The target is a MarR family transcriptional regulator from Desulfuromonadia.

Target sequence: MREKEQIPEVIDNFRRMFQAVGMLARAIEKETELTGPQLWAVKLLAQGAPMRVSELARQMYLKPATVVGIVDRLEMKELVTRRRSSKDRRAVDLELTALGKDLAGRSPEVAQVMLVEGLAALSDEEFRAAAEGLRQVVRILGADKIVPQPLHR

Starting nanobody, numbered sequentially along the chain: QVQLVESGGGSVQAGGSLRLSCAASGTIFLIQSMGWFRQAPGKEREGVAALKTFGGKTYYADSVKGRFTVSLDNAKNTVYLQMNSLKPEDTALYYCAAAITRNLRYLMGGYANYWGQGTQVTVSA

Backbone model:
């Protein structure tokens, strides 16, 4: 049988998860004036620009419409530019400005990237256990039908 | 915030060894890279060695590569610099630094959010 002292520890770890995401989001906002998802988009473009909005959306696990809003915000801040493709003038590529490249390099890693990389590094057994545990918590909360949004904001 | 306290400096003869320690305290959860810098009198501060606080990657300046080793003890929140085969040109004030960026190129270039007070290393011929 599971040790009964495990429940308080599980609840504390749940609290730590929310606290950690919030603390990182505040640090990102303080350093960059960007939300976590906005910074993540900048970091992905630093790695893979030039890039289409559809590809950025795929890498962010978000709908294209959501990512268009993120890109609009970044363009207003002069971190990203839209440029016509040299191969197809009807297509638009996203690129970082010099300001955007610098910001990507000096800013912290976002929570979602830390989680994705950490989960990918787990053994199969560890991953299966983590995935099942999270699935059960979502069911306990009755949250399995909620349409997920970016981790912070 | 984050406080960094260096220790382990001192005087040694050329060819000797020293181990520097940097204990980190405060909101250290946010730190994604740490490293060591040095500044000799009349010279600019230069990056010596750095590591990512998760993922295990390290970086070294060419002048110390093979002689110095940077490591992290997560349980003690302490970064170490093992300095072997010391030369008179290694004489400097050594600083611990920590950054919220995970990009070691930026840290080694002098971008850091927190700095220690420094510990003196003197290598006599």

All structures and effects on binding here are a computational model's estimates, and none has been measured.

Q: R102, in the binder's CDR3, forms a salt bridge with target E117. Could you check whether R to Q at position 102 gives the target a stronger partner than the starting design?

A: Yes, a stronger partner is predicted, and this mutant becomes the current lead. Q102 hydrogen-bonds to target E109 and lies against it, while binder F54 gains contact with target E109 and E117. The shorter, neutral side chain may let the neighbouring loops settle closer.

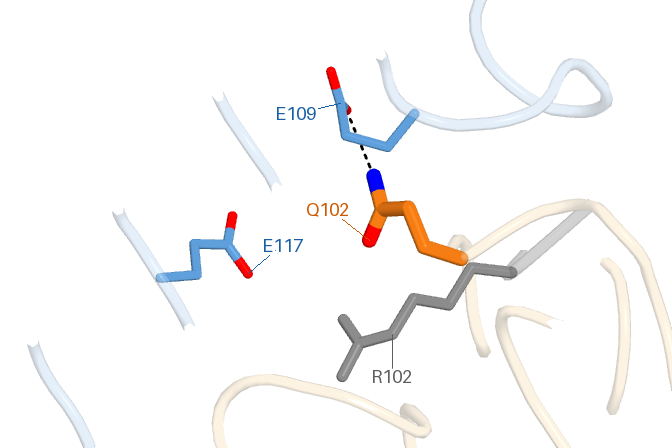
R to Q at position 102 near target E109 and E117, with the old side chain gray, the new one orange and target residues blue. These views use one predicted model apiece and draw its polar contacts as dashes; the text follows the consensus of the predictions, so the two can differ.

Q: Binder T101 hydrogen-bonds to the backbone of target G105 and rests on R106, while binder Q102 engages target E109. Do T to S at position 101 and Q to L at position 102 make a better or a worse binder?

A: A far worse binder, as modelled. The model finds no reliable placement for it, so there are no new contacts to read, and neither mutation can be singled out.

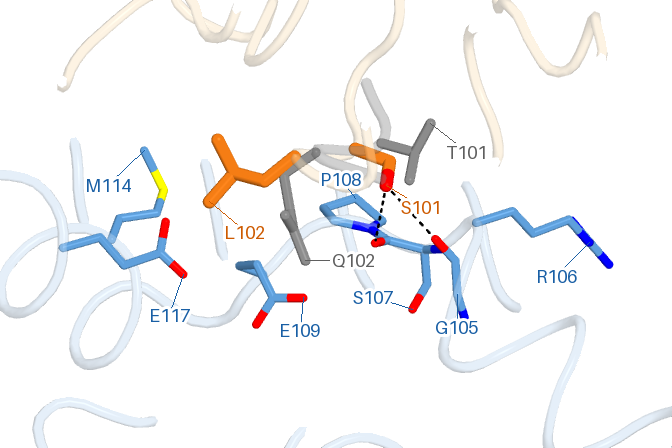
T to S at position 101 and Q to L at position 102, with target G105, R106, E109 and E117.

Q: Binder G55, in CDR2, only grazes target E117, G118 and A121, and binder Y111, in CDR3, leans on target R106. Are G to K at position 55 and Y to N at position 111 positive, negative or null for affinity?

A: Strongly negative, the model predicts. K55 makes a salt bridge with target E126, but N111 has no stable contact, and binder Q102 loses its hydrogen bond to target E109. The new charge pair may be poor compensation for an aromatic ring against arginine.

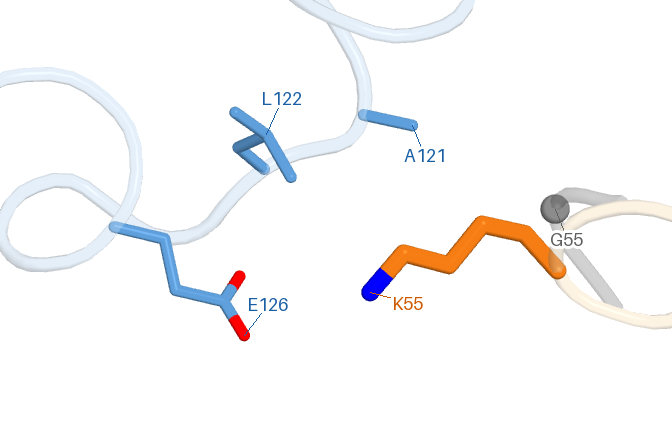
G to K at position 55 near target A121, L122 and E126, with the old binder laid onto the new pose.

Q: Binder F54, in CDR2, covers target E109, M114 and E117, and binder I100, in CDR3, sits against target E31 and P108. With F to Y at position 54 and I to L at position 100, does the binder become less sticky?

A: Yes, less sticky by prediction. L100 keeps the same partners, but Y54 only brushes target M114 and E117, and a salt bridge from binder K52 to target E117 disappears. CDR2 seems to sit less snugly, though either mutation could be responsible.

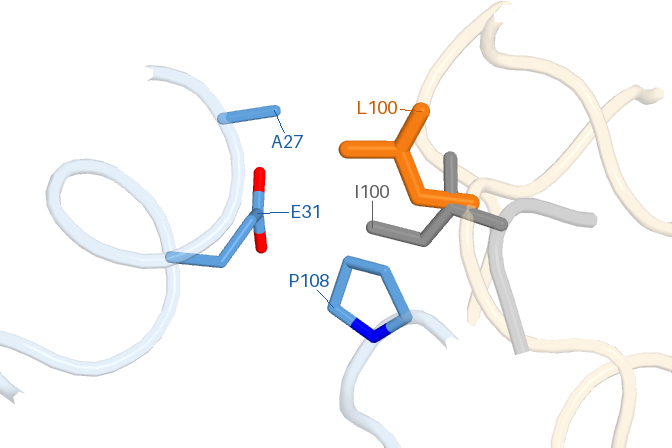
I to L at position 100, with target A27, E31 and P108.

Q: Binder G55 lies at the edge of target E117, G118 and A121, and binder I100 meets target E31 and P108. With G to R at position 55 and I to W at position 100, is binding tightened or loosened?

A: Loosened, by the look of the model. R55 pairs with target E126 and W100 keeps the old partners, but the binder shifts, and its Q32 loses target P108 and the backbone hydrogen bond to E109. The added bulk may push it out of register.

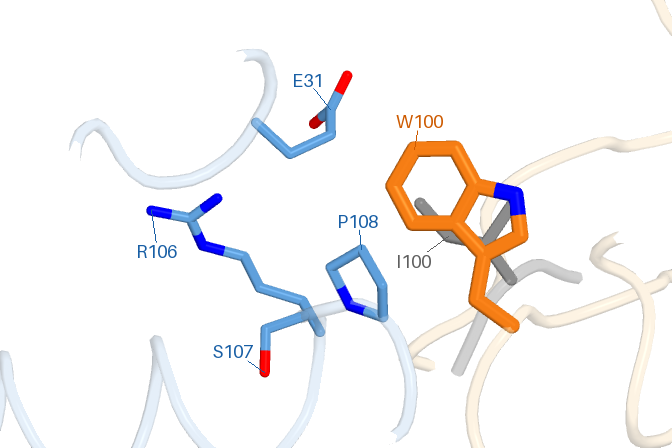
I to W at position 100, with target E31, R106, S107 and P108.

Q: Binder F54 contacts target E109, M114 and E117. Binder Y106, in CDR3, hydrogen-bonds to target D102 and rests on G105 and R106. Is binding preserved with F to W at position 54 and Y to W at position 106?

A: No, predicted binding is reduced. W54 retains its partners, while W106 touches target D102 and G105 but gives up the hydrogen bond and R106. Losing the tyrosine hydroxyl is a plausible cost, although the two mutations are not separated.

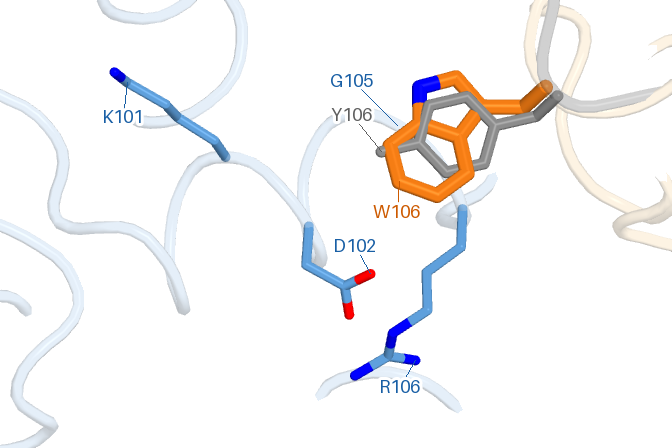
Y to W at position 106, with target K101, D102, G105 and R106.

Q: Binder T101 touches target R106 and hydrogen-bonds to the backbone of G105. Does T to L at position 101 give the target a stronger partner than the current lead?

A: No, an equivalent one is predicted, and the mutation is not kept. L101 still rests on target R106, but the hydrogen bond goes, as do binder Q102's bond to target E109 and binder Y111's contact with target R106. The contacts do not explain why this costs so little.

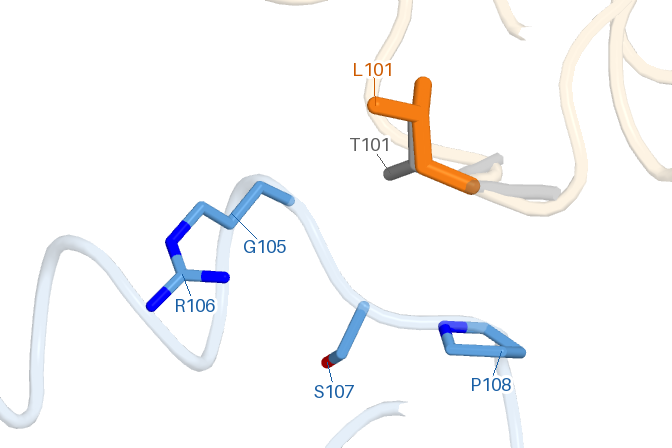
T to L at position 101, with target G105, R106, S107 and P108.

Q: Binder F54 lies over target E109, M114 and E117, and binder Y111 against target R106. Could you assess whether F to S at position 54 and Y to N at position 111 make a better or a worse binder?

A: A much worse binder, by prediction. Neither new residue holds on to the target, though binder Q102 gains a hydrogen bond to target E117. Small polar side chains probably cannot replace the broad surfaces of the rings.

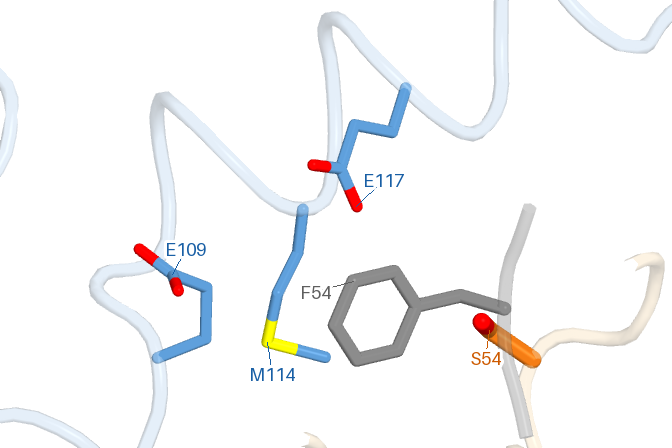
F to S at position 54, with target E109, M114 and E117.

Q: Binder L30, in CDR1, touches target A27, and binder F54 touches target E109, M114 and E117. How do L to Y at position 30 and F to Y at position 54 rate for affinity?

A: Positive, the model suggests, and both mutations enter the current lead. Y30 spans target M23 and A27, Y54 rests on target M114 and E117, and binder Q102 hydrogen-bonds to target K43. Fuller coverage of the hydrophobic helix face may help, but Y30 is not tested alone.

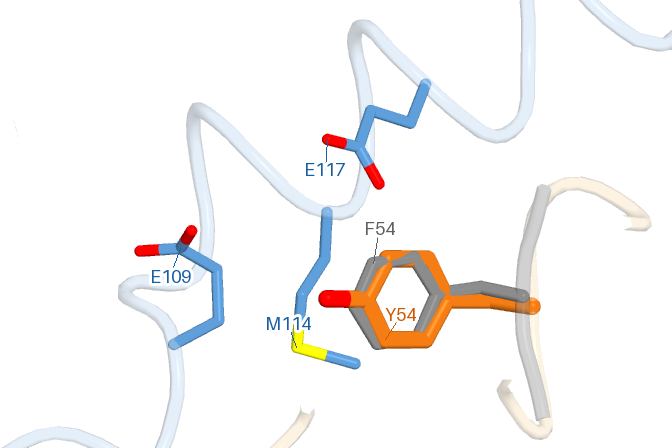
F to Y at position 54, with target E109, M114 and E117.

Q: Binder G55 hardly reaches target E117, G118 and A121, while binder Q102 hydrogen-bonds to target K43 and lies on E109. With G to S at position 55 and Q to S at position 102, does the binder become less sticky?

A: No, it is predicted to become stickier, and both mutations join the current lead. S55 settles against target E117, whereas S102 only skims target S107 and E109. Position 55 may fill a small gap, and position 102 may need little contact of its own.

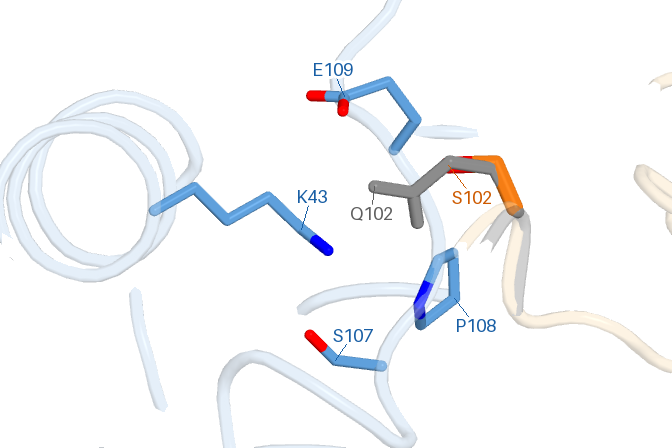
Q to S at position 102, with target K43, S107, P108 and E109.

Q: Binder Q32, in CDR1, lies on target P108 and E109 and hydrogen-bonds to the E109 backbone. Binder I100 contacts target E31 and P108. Do Q to R at position 32 and I to F at position 100 tighten or loosen binding?

A: They loosen it greatly in the model. R32 moves to target M114, and F100 scarcely meets its old partners. Both mutations appear to weaken the hold on the target loop around P108.

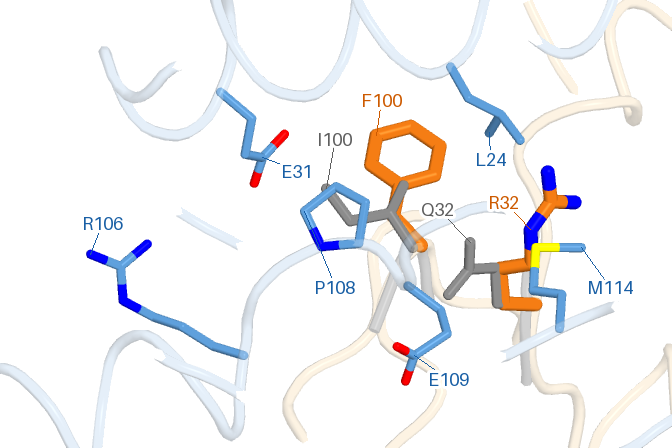
Q to R at position 32 and I to F at position 100, with target E31, P108, E109 and M114.

Q: Binder Q32 holds target P108 and the backbone of E109. Is binding preserved with Q to R at position 32 alone?

A: No, predicted binding is sharply reduced. R32 again goes to target M114, and binder T101 loses a hydrogen bond to the backbone of target S107. This mutation is enough for a large loss. Arginine might seem suited to a nearby glutamate, but glutamine's fit to the backbone apparently matters more.

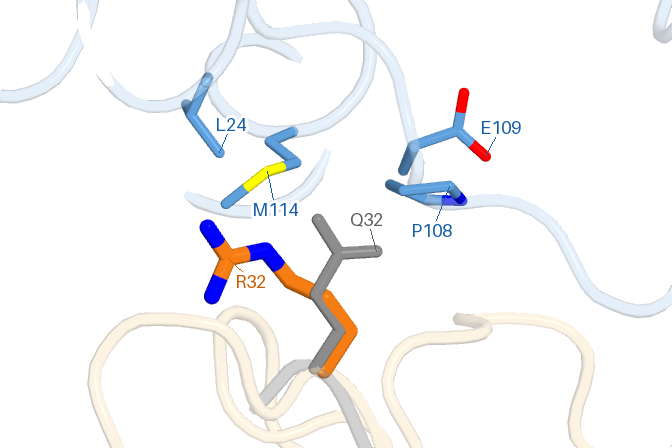
Q to R at position 32, with target L24, P108, E109 and M114.

Q: Binder Q32 and I100 both touch target P108, along with target E109 and E31 respectively. Do Q to R at position 32 and I to W at position 100 give the target a stronger partner?

A: No, a far weaker one is predicted. R32 reaches target E109 and M114 without the backbone bond, and W100 adds target S107. The binder shifts, and its T101 loses target R106 and the hydrogen bond to G105. A larger ring does not appear to make up for R32.

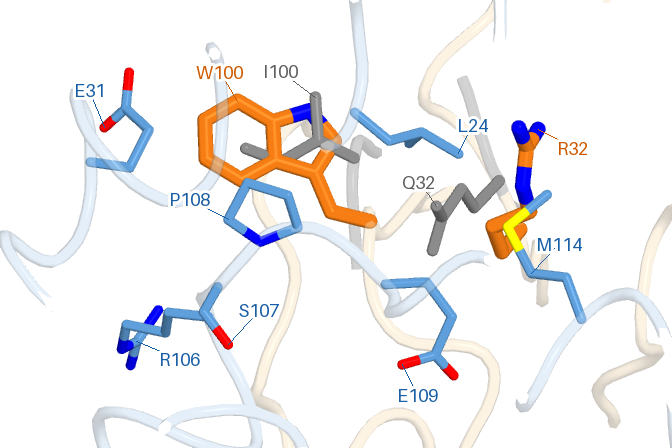
Q to R at position 32 and I to W at position 100, with target E31, S107, P108, E109 and M114.

Q: Binder F29, in CDR1, covers target A20 and M23, and binder I100 meets target E31 and P108. Do F to L at position 29 and I to L at position 100 make a better or a worse binder?

A: A worse binder, as computed. L29 keeps only target M23, and L100 only target E31. Both remain hydrophobic, so size and shape probably account for the loss.

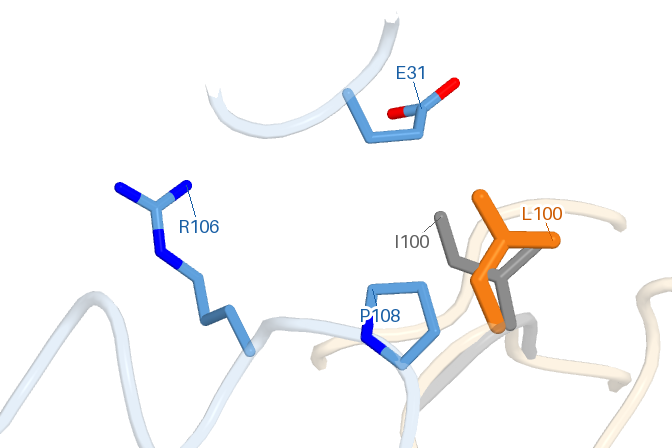
I to L at position 100, with target E31, R106 and P108.

Q: Binder S102 lightly touches target S107 and E109, and binder Y111 rests on target R106. Are S to F at position 102 and Y to F at position 111 positive, negative or null for affinity?

A: Strongly negative, by prediction. F102 presses on target E109, and F111 only grazes target R106. A bulky nonpolar ring may sit badly beside the glutamate, though the missing hydroxyl at position 111 could contribute.

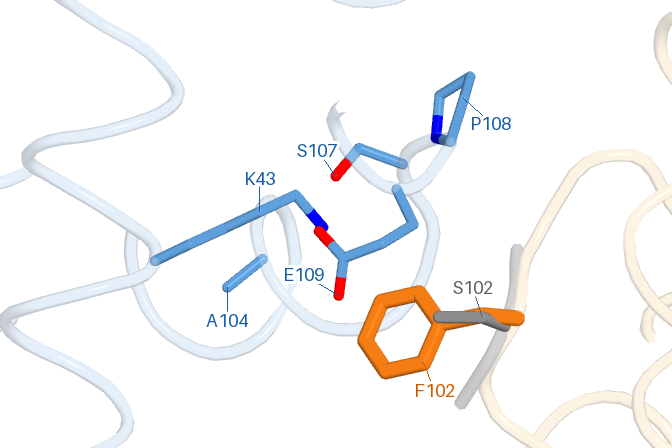
S to F at position 102, with target K43, S107, P108 and E109.

Q: Binder S102 is just within reach of target S107 and E109, and binder Y111 contacts target R106. With S to T at position 102 and Y to F at position 111, does the binder become less sticky?

A: Yes, far less sticky in the model. T102 lies against target E109, and F111 has no lasting contact. Threonine's branch near the backbone may disturb the loop, but the contacts do not explain so large a drop.

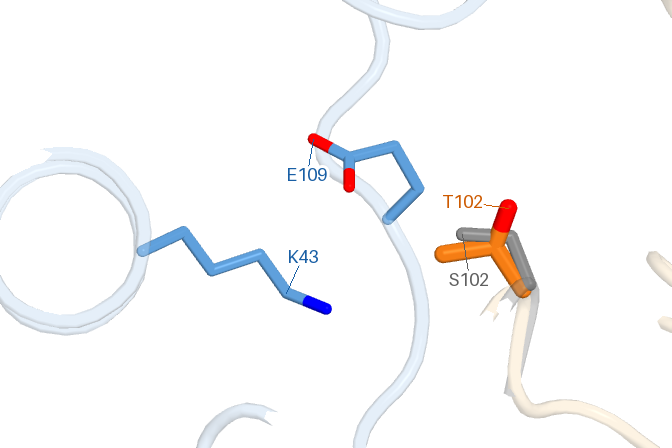
S to T at position 102, with target K43 and E109.

Q: Binder S102 skims target S107 and E109, while binder Y111 leans on target R106. With S to G at position 102 and Y to F at position 111, is binding tightened or loosened?

A: Seemingly neither, by prediction, so the current lead stays. G102 merely brushes target S107, and F111 again lacks a stable contact. Since F111 is tolerated here, the two preceding losses probably depend on the residue at position 102, alone or together with F111.

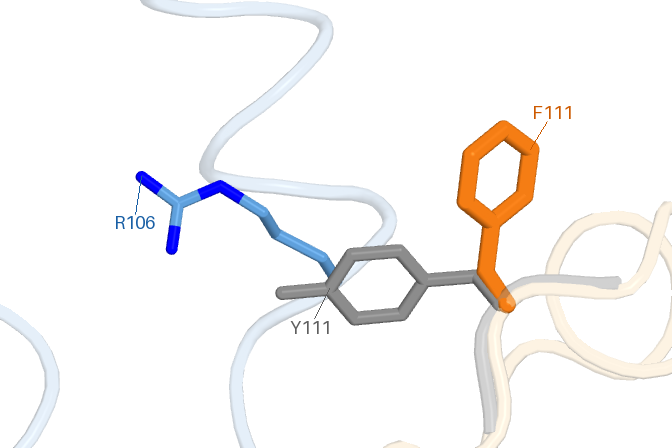
Y to F at position 111, with target R106.

The best design overall is the mutant that introduces S55 and S102. It differs from the start by L to Y at position 30, F to Y at position 54, G to S at position 55 and R to S at position 102. It is predicted to bind far better than the start, with a confidently modelled interface.

Final sequence: QVQLVESGGGSVQAGGSLRLSCAASGTIFYIQSMGWFRQAPGKEREGVAALKTYSGKTYYADSVKGRFTVSLDNAKNTVYLQMNSLKPEDTALYYCAAAITSNLRYLMGGYANYWGQGTQVTVSA

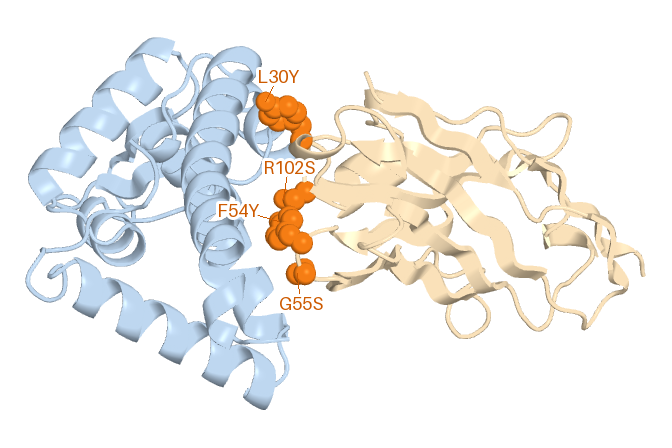
The final complex, with the target pale blue, the binder pale orange and side chains that differ from the start as orange spheres.

The predictions favor a binder that grips the target loop from S107 to E109 and covers the helices around it. The clearest preference is for binder Q32, bonded to the backbone of target E109, where arginine alone is very costly. Binder I100 sits between target E31 and P108, and every mutant replacing it fares worse, though always alongside another mutation. Binder T101 bonds to the backbone of target G105 and S107, yet leucine is tolerated there.

Aromatic side chains are favored on the flanks: binder F29 and Y30 over target A20, M23 and A27, binder Y54 over target E109, M114 and E117, binder Y106 at target D102, G105 and R106, and binder Y111 against target R106. Binder K52 supplies a salt bridge to target E117, with a small S55 beside it.

At binder position 102, the predictions favor serine or glutamine, tolerate glycine, and disfavor the mutants carrying leucine, phenylalanine or threonine. They also argue against exchanging the rings at binder positions 54 and 111 for small polar residues, and against long basic residues at position 55, whose salt bridges to target E126 appear only in mutants modelled as weaker.